Engineer: The target is ribonuclease P protein component 4 from Thermoprotei: MVHLYKQALSRLRKGEKDLARRYIEIIIDISRRTRVKPPRYIKRGFCKKCHIPLIPGLTARVRIQSEGKGSRVVVTCLECGWIKRYMIKARRQES
The starting minibinder is: PEEVLRIVRRLVRKAGGDVETLYIIFNSLEFMYIEGLKEYPKEELKELLREIKEALKEAIERVKREGDEEDLKELKKQSEFLEEVMKEVENQ

Predicted complex (target, then binder):
């Protein structure tokens, strides 16, 4: 699966977005068939809607919104608009 | 390409001790590695890698205390990748 993920990133580097998505879809299919889970960084490294690898500044926008009590991270897929949000506790922010 | 480096560096500084954010950071580092480490300013890349290393240490300590073995395994693998990248940059 790591090799396929690297291939997806290589295609993305060349602007071949459809091929990059196909490699991600192959990872998903292999995982289902073999019961082997991809590493978490790969599993969480692509858009769940359109399967593009999420790279900040290229295919994804990442914003950190500070509220003084904690921070919210907002990841937006620039290809299809899918959004992922998660919270970071203030104790981790104050460092 | 320099935009990716700049955004990743900001992520490390603001939220690098968080496991979810570290996964984003390591995805970006792998992309930078595939693109070619020489495409990035050497001095800025070295600083980024050092900051990632510090963030990774913090995250590992948190995960050890919380007992999530899968996250701990992933972070240890990422530590090995980080060391490999750091060695390659030093040898440029």

Analyst: Every structure and binding effect here is a computed prediction, presumably a reasonable guess, but not a measurement.

Engineer: The first trial makes K14R and E74D in the binder. Lys14 touches target Ile64; Glu74 touches target Pro39 and Arg40, hydrogen-bonding to the latter's backbone. Does affinity improve?

Analyst: No, predicted affinity is about equal, so the start remains the working design. Arg14 still meets Ile64, and Asp74 loses packing but keeps the hydrogen bond, which may suffice.

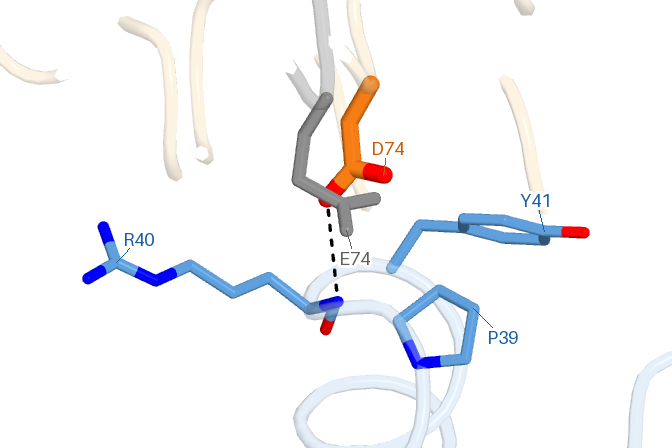
E74D near target Pro39, Arg40 and Tyr41, with the old side chain gray, the new orange and target residues blue. Here and below, any dashes link polar atoms that lie close in one sampled model; the text counts only contacts that most of the models share.

Engineer: Next, N27L and F31L. Binder Asn27 hydrogen-bonds to target Tyr5 and the Tyr41 backbone; Phe31 nestles among target Leu9, Leu12, Arg13, Ile55 and Leu58. Do these substitutions undermine the working design?

Analyst: Yes, predicted binding weakens. Leu27 packs but cannot make those hydrogen bonds, and the smaller Leu31 misses Leu12 and Leu58. Either loss could matter.

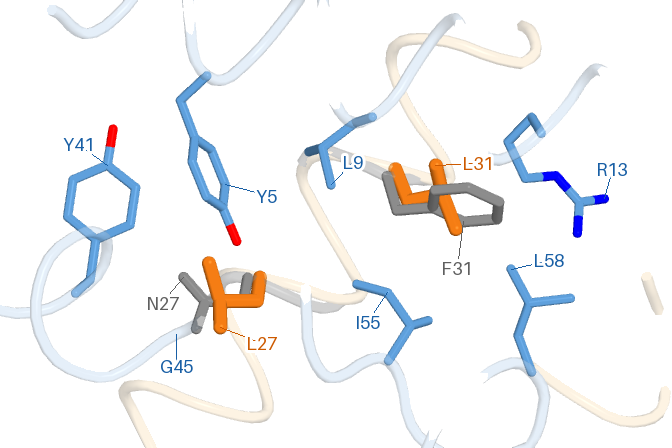
N27L and F31L near target Tyr5, Leu9, Tyr41 and Ile55.

Engineer: Binder Glu3 grazes target Gly57, and Arg62 grazes target Arg92. With E3Q and R62K, is binding kept, gained or lost?

Analyst: Likely kept, and neither is adopted. Gln3 brushes Gly57 and Lys62 brushes target Ala90, probably too lightly to matter.

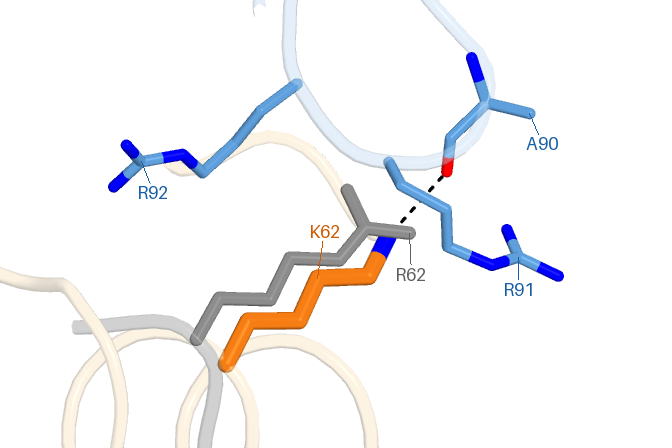
R62K near target Ala90, Arg91 and Arg92.

Engineer: E3H changes that same peripheral glutamate, and Y23V replaces a ring lying against target Arg40 and Tyr41. Which direction does binding move?

Analyst: Downward, in the prediction. His3 has no stable contact, and Val23 meets target Tyr41 and Arg44 but leaves Arg40. Binder Ile24 also loses target Tyr86, so thinner packing may be responsible.

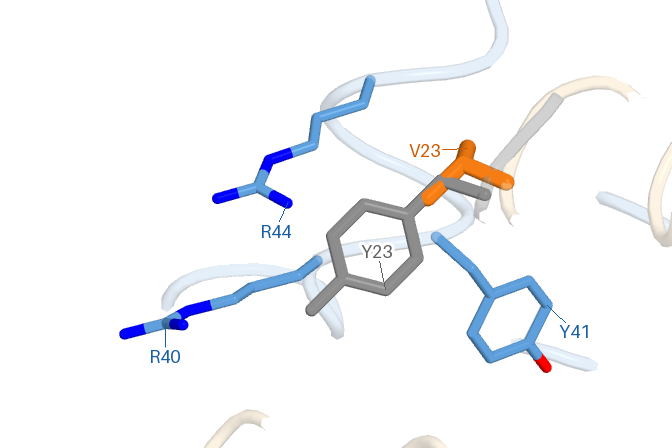
Y23V near target Arg40, Tyr41 and Arg44.

Engineer: Binder Glu30 rests against target Tyr5, Lys6 and Leu9, while binder Arg65 has no lasting partner. Do E30A and R65Q give better affinity?

Analyst: No, poorer predicted affinity. Ala30 only skims Leu9, Gln65 stays unengaged, and binder Asn27 shifts its backbone partner from target Tyr41 to Leu54. Alanine may be too short to cover this target helix.

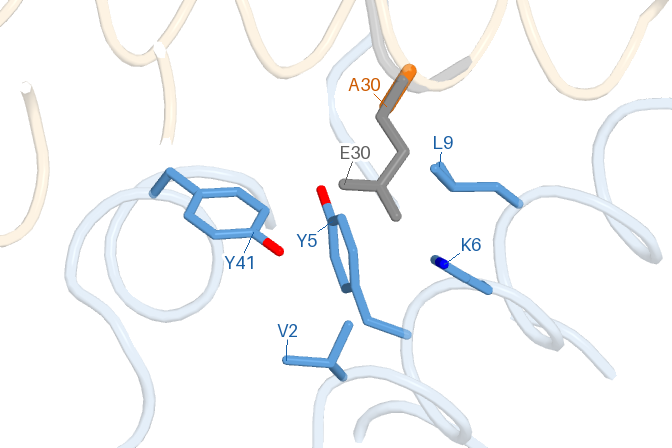
E30A near target Tyr5, Lys6 and Leu9.

Engineer: I34Y replaces a side chain touching target Lys6, Leu9 and Ser10, and R62D one grazing target Arg92. Does that undermine the interface?

Analyst: Yes, it is predicted to. Tyr34 keeps Lys6 and gains a backbone hydrogen bond with target Arg13, but leaves Leu9 and Ser10; Asp62 finds no partner. The ring may fit this surface less closely.

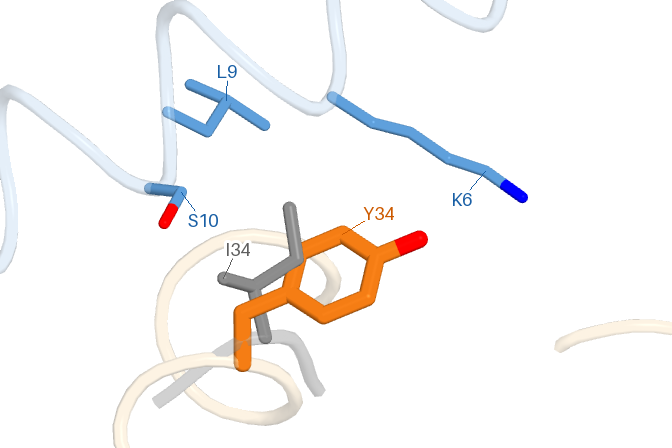
I34Y near target Lys6, Leu9 and Ser10.

Engineer: N27L now comes with F31V, changing the binder's hydrogen-bonding asparagine and the phenylalanine in the target's leucine-rich patch. Should it keep, gain or lose binding?

Analyst: It is expected to lose a great deal. No reliable bound arrangement emerges, so new contacts are unknown. Only position 31 differs from the earlier leucine pair, suggesting that shorter, branched valine fills the patch poorly or destabilizes the helix.

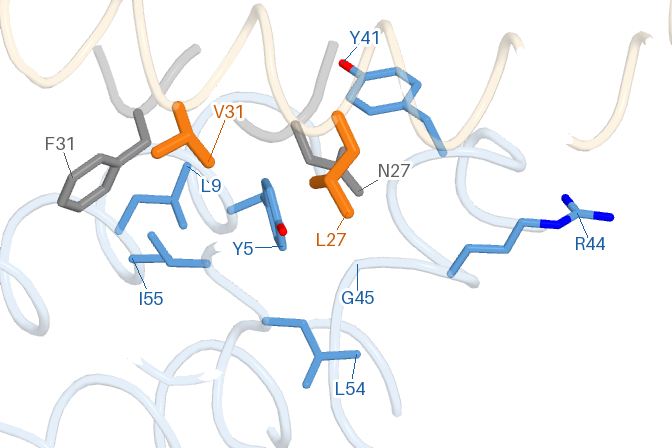
N27L and F31V with target Tyr5, Leu9, Tyr41 and Ile55.

Engineer: Now I7T, A15L, I24M and F26H. Binder Ile7 touches target Pro56, Ala15 grazes target Ile64 and Ile88, Ile24 meets target Pro56 and Tyr86, and binder Phe26 is unengaged. Which way does binding go?

Analyst: Upward, as modelled, and this becomes the working design. Thr7 adds target Gly57, Leu15 settles against target Ile64, Val73 and Ile88, Met24 adds target Val75, and His26 meets target Tyr41. Longer nonpolar side chains plausibly cover the hydrophobic strands better, though no substitution is tested alone.

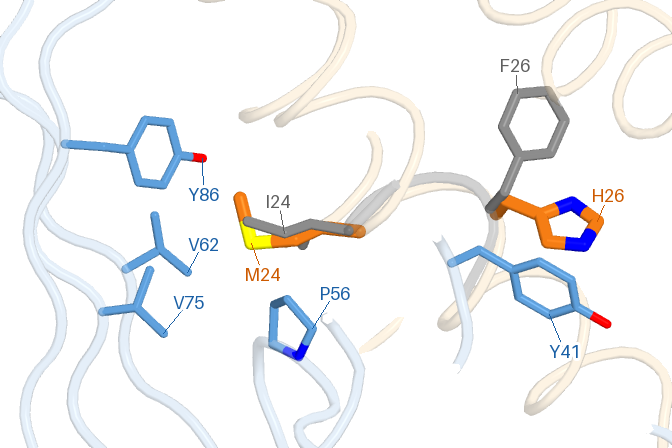
I24M and F26H near target Tyr41, Pro56, Val75 and Tyr86.

Engineer: Binder Thr7 now lies on target Pro56 and Gly57, and Glu35 just reaches target Arg13. Do T7L and E35D raise affinity?

Analyst: No, computed affinity is about equal, so neither is kept. Leu7 holds the same partners, while Asp35 touches Arg13 and hydrogen-bonds to target Ser10. The added contacts don't explain the flat result.

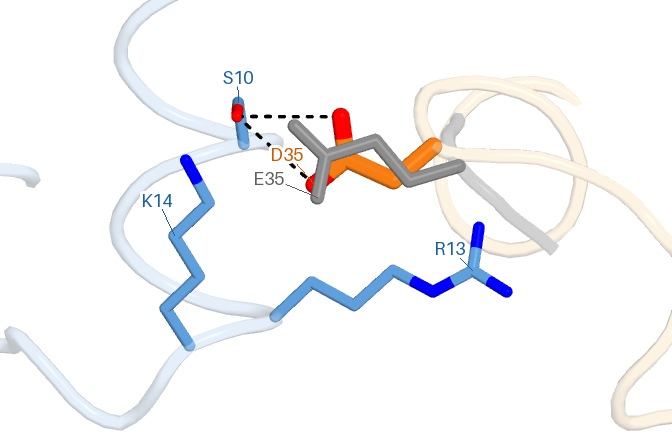
E35D near target Ser10, Arg13 and Lys14.

Engineer: Consider E20L, N27R, E70Q and E74W. Binder Glu20 and Glu70 form salt bridges with target Arg44 and Arg40, respectively. Asn27 bonds to target Tyr5 and Tyr41, and Glu74 to the Arg40 backbone. Is the working design undermined?

Analyst: Yes, predicted binding falls. Both salt bridges go, although Gln70 hydrogen-bonds to Arg40. Arg27 bonds instead to the target backbone at Arg44 and Leu54, and Trp74 leans on Tyr41. Removing acids beside target arginines probably hurts, but the effects cannot be separated.

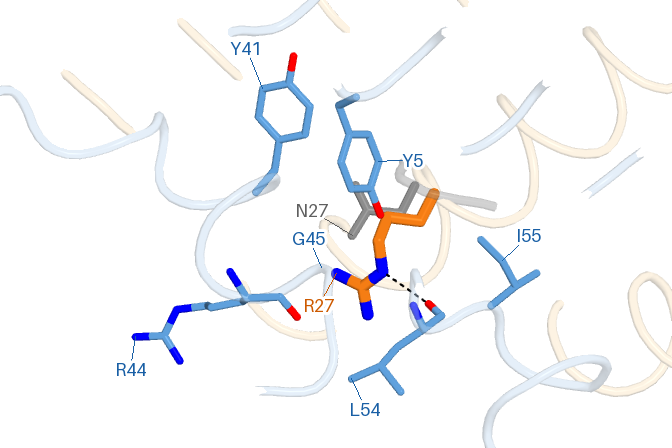
N27R near target Tyr5, Tyr41, Arg44 and Leu54.

Engineer: V4Y replaces a valine touching target Ile55, alongside N27L at the hydrogen-bonding asparagine. Is binding expected to hold, rise or fall?

Analyst: Likely to fall. Tyr4 bonds to the target Pro56 backbone, but binder Thr7 loses that loop, perhaps crowded out. Leu27 again offers only packing where polar groups seem preferred.

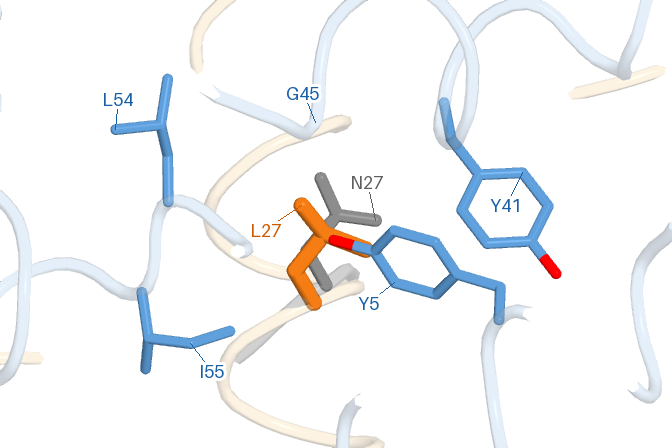
N27L near target Tyr5, Tyr41 and Gly45.

Engineer: Next are T7V, E39K, R62K and E74K. Binder Thr7 touches target Pro56 and Gly57, Glu74 holds target Pro39 and Arg40, and binder Glu39 and Arg62 lack stable contacts. Where does binding move?

Analyst: Downward, by prediction. Val7 keeps its partners and Lys62 stays free, but Lys39 sits near target Arg13 and Lys74 scarcely reaches Arg40. Repulsion between positive charges is a plausible cause, and binder Asn27 also loses its bond to target Tyr5.

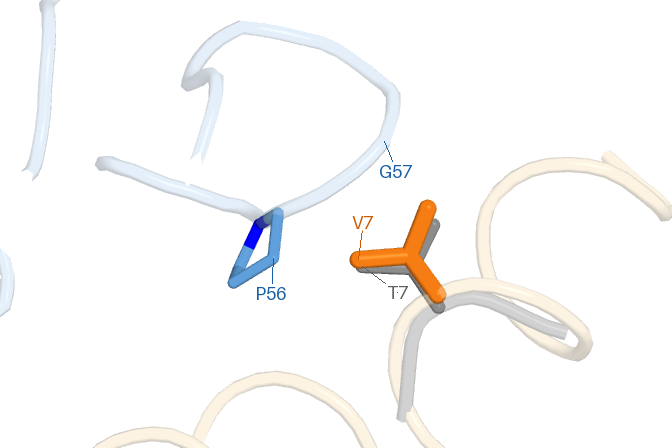
T7V near target Pro56 and Gly57.

Engineer: Binder Glu20 pairs with target Arg44 and touches target Tyr86; Asn27 has its usual hydrogen bonds. Do E20D and N27F give better affinity?

Analyst: No, far poorer predicted affinity. Asp20 keeps the salt bridge. Phe27 spreads across target residues including Tyr5, Leu9 and Ile55 without hydrogen-bonding, and may bury the target's polar groups unpaired.

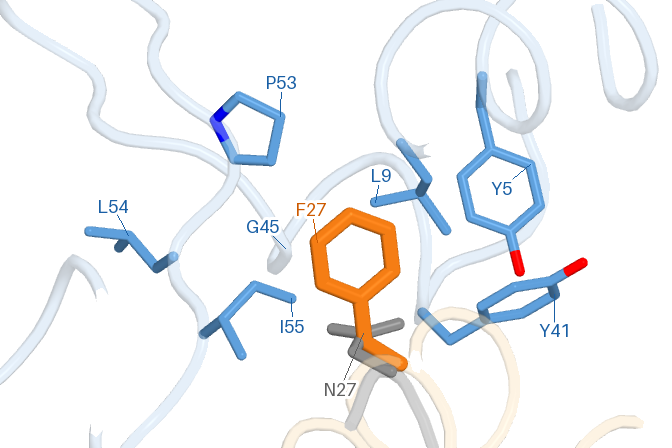
N27F near target Tyr5, Leu9, Gly45 and Ile55.

Engineer: Binder Ser28 skims target Ile55 and Pro56, and Glu70 forms a salt bridge with target Arg40. Do S28A and E70Y undermine that?

Analyst: No, they build on it in the prediction, and both enter the working design. Ala28 sits against Pro56, while Tyr70 lies along Arg40 and bonds to its backbone. Small, helix-favoring alanine may suit the nonpolar proline, though its contribution isn't isolated.

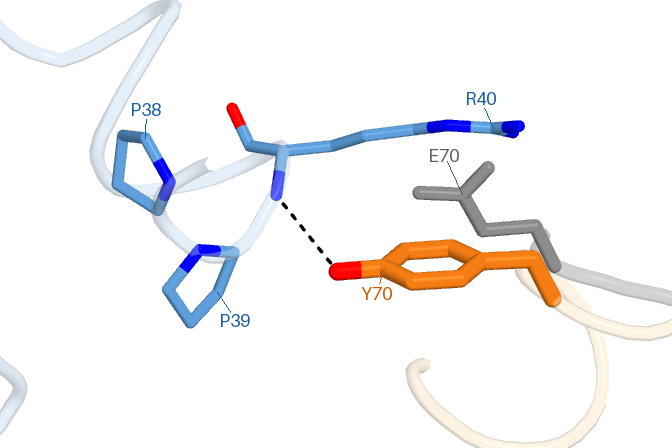
E70Y near target Pro38, Pro39 and Arg40.

Engineer: Binder Thr21 hydrogen-bonds to target Tyr86, and Ala28 touches target Pro56. Do T21Y and A28F keep, gain or lose binding?

Analyst: A large loss is expected. Tyr21 gives up the hydrogen bond and merely brushes target Ile88. Phe28 still meets Pro56, but the binder's first helix loses some contacts with that loop, suggesting the bulky rings disturb the fit.

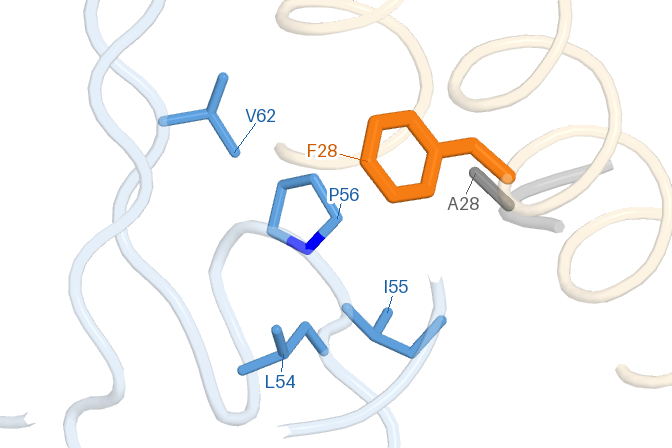
A28F near target Leu54, Ile55, Pro56 and Val62.

Engineer: Binder Lys14 touches target Ile64, while binder Lys77 has no regular partner. Which direction does binding take with K14R and K77M?

Analyst: Upward, as computed, and both are carried forward. Arg14 keeps Ile64, Met77 reaches target Tyr41, and binder Glu74 regains its hold on target Arg40. Methionine against an aromatic ring is a plausible benefit, but K77M never appears alone.

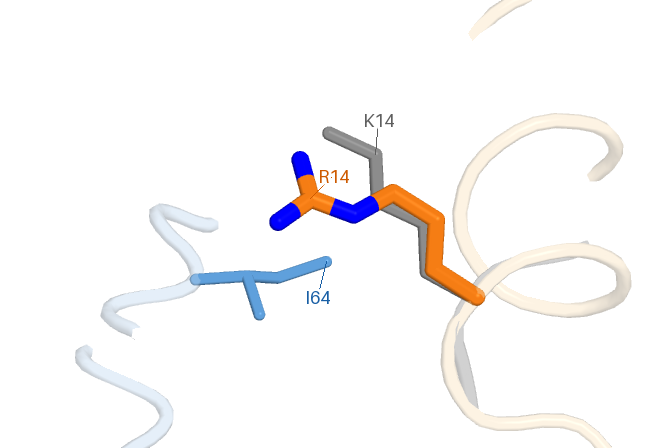
K14R near target Ile64.

Engineer: Now D18N, I34H, D71E and E74I. Binder Asp18 touches target Ile88, Ile34 meets target Lys6, Leu9 and Ser10, and binder Asp71 and Glu74 engage target Arg40. Is affinity better?

Analyst: No, it is predicted to be poorer. Asn18 and Glu71 preserve their contacts, but His34 moves to target Arg13 and Ile74 loses the Arg40 backbone bond. Binder Thr21 also loses its bond to target Tyr86. Any of these losses could contribute.

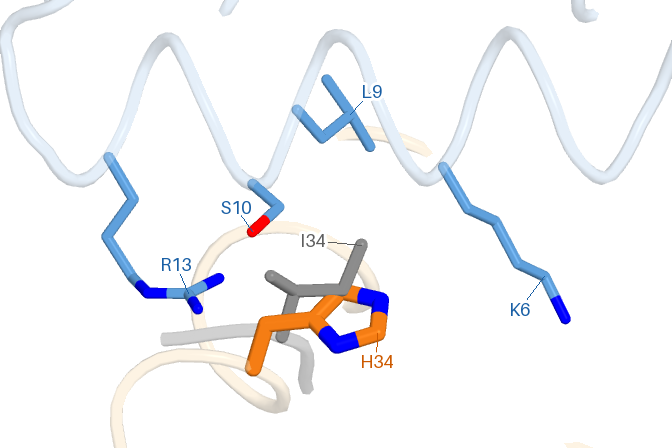
I34H near target Lys6, Leu9, Ser10 and Arg13.

Engineer: Binder Pro1 has no stable contact, and Tyr70 lies against target Arg40. Do P1S and Y70E undermine the working design?

Analyst: No, predicted binding improves, and both are kept. Ser1 stays unengaged, while Glu70 restores the Arg40 salt bridge. Charge pairing may explain the gain, which cautions against crediting tyrosine for the earlier one.

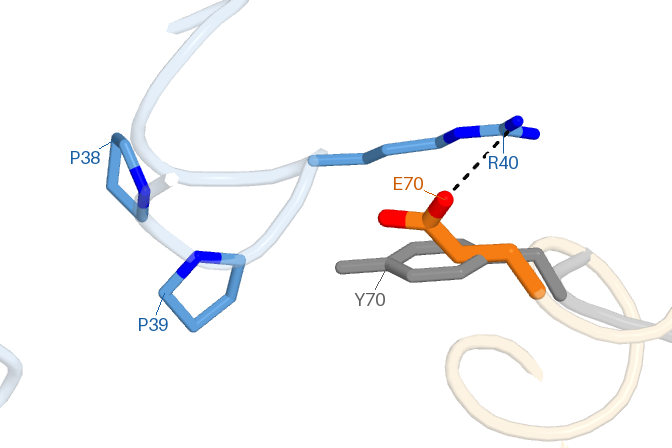
Y70E near target Pro38, Pro39 and Arg40.

Engineer: Which design is best overall?

Analyst: This last one, with I7T, A15L, I24M, F26H, S28A, K14R, K77M and P1S. Its interface is confidently modelled, and it is predicted to bind far better than the start: SEEVLRTVRRLVRRLGGDVETLYMIHNALEFMYIEGLKEYPKEELKELLREIKEALKEAIERVKREGDEEDLKELKMQSEFLEEVMKEVENQ

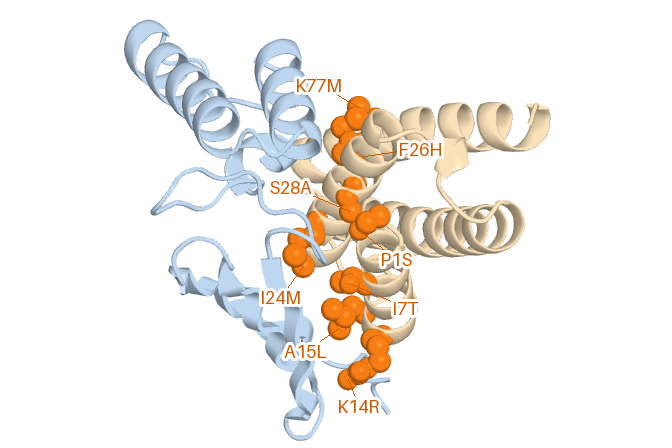
The final complex, with the target pale blue, the binder pale orange and side chains that differ from the start as orange spheres.

Engineer: What does this target want from a binder?

Analyst: The predictions favor a small polar Asn27 bonding to target Tyr5 and the Tyr41 backbone, with aromatic Phe31 and aliphatic Ile34 around target Leu9. Nonpolar Leu15 and Met24 cover the target's strands, Thr21 bonds to target Tyr86, and small Ala28 fits against target Pro56. Binder Tyr23, His26 and Met77 surround target Tyr41. Acids suit the target's arginines: binder Glu20 for Arg44, and binder Asp68, Glu70, Asp71 and Glu74 for Arg40.

They disfavor hydrophobic or bulky replacements at binder position 27, shrinking 23, 30 or 31, rings at 21, 28 or 34, and positive charge near target Arg13 or Arg40. Because substitutions come in groups, each preference is an inference.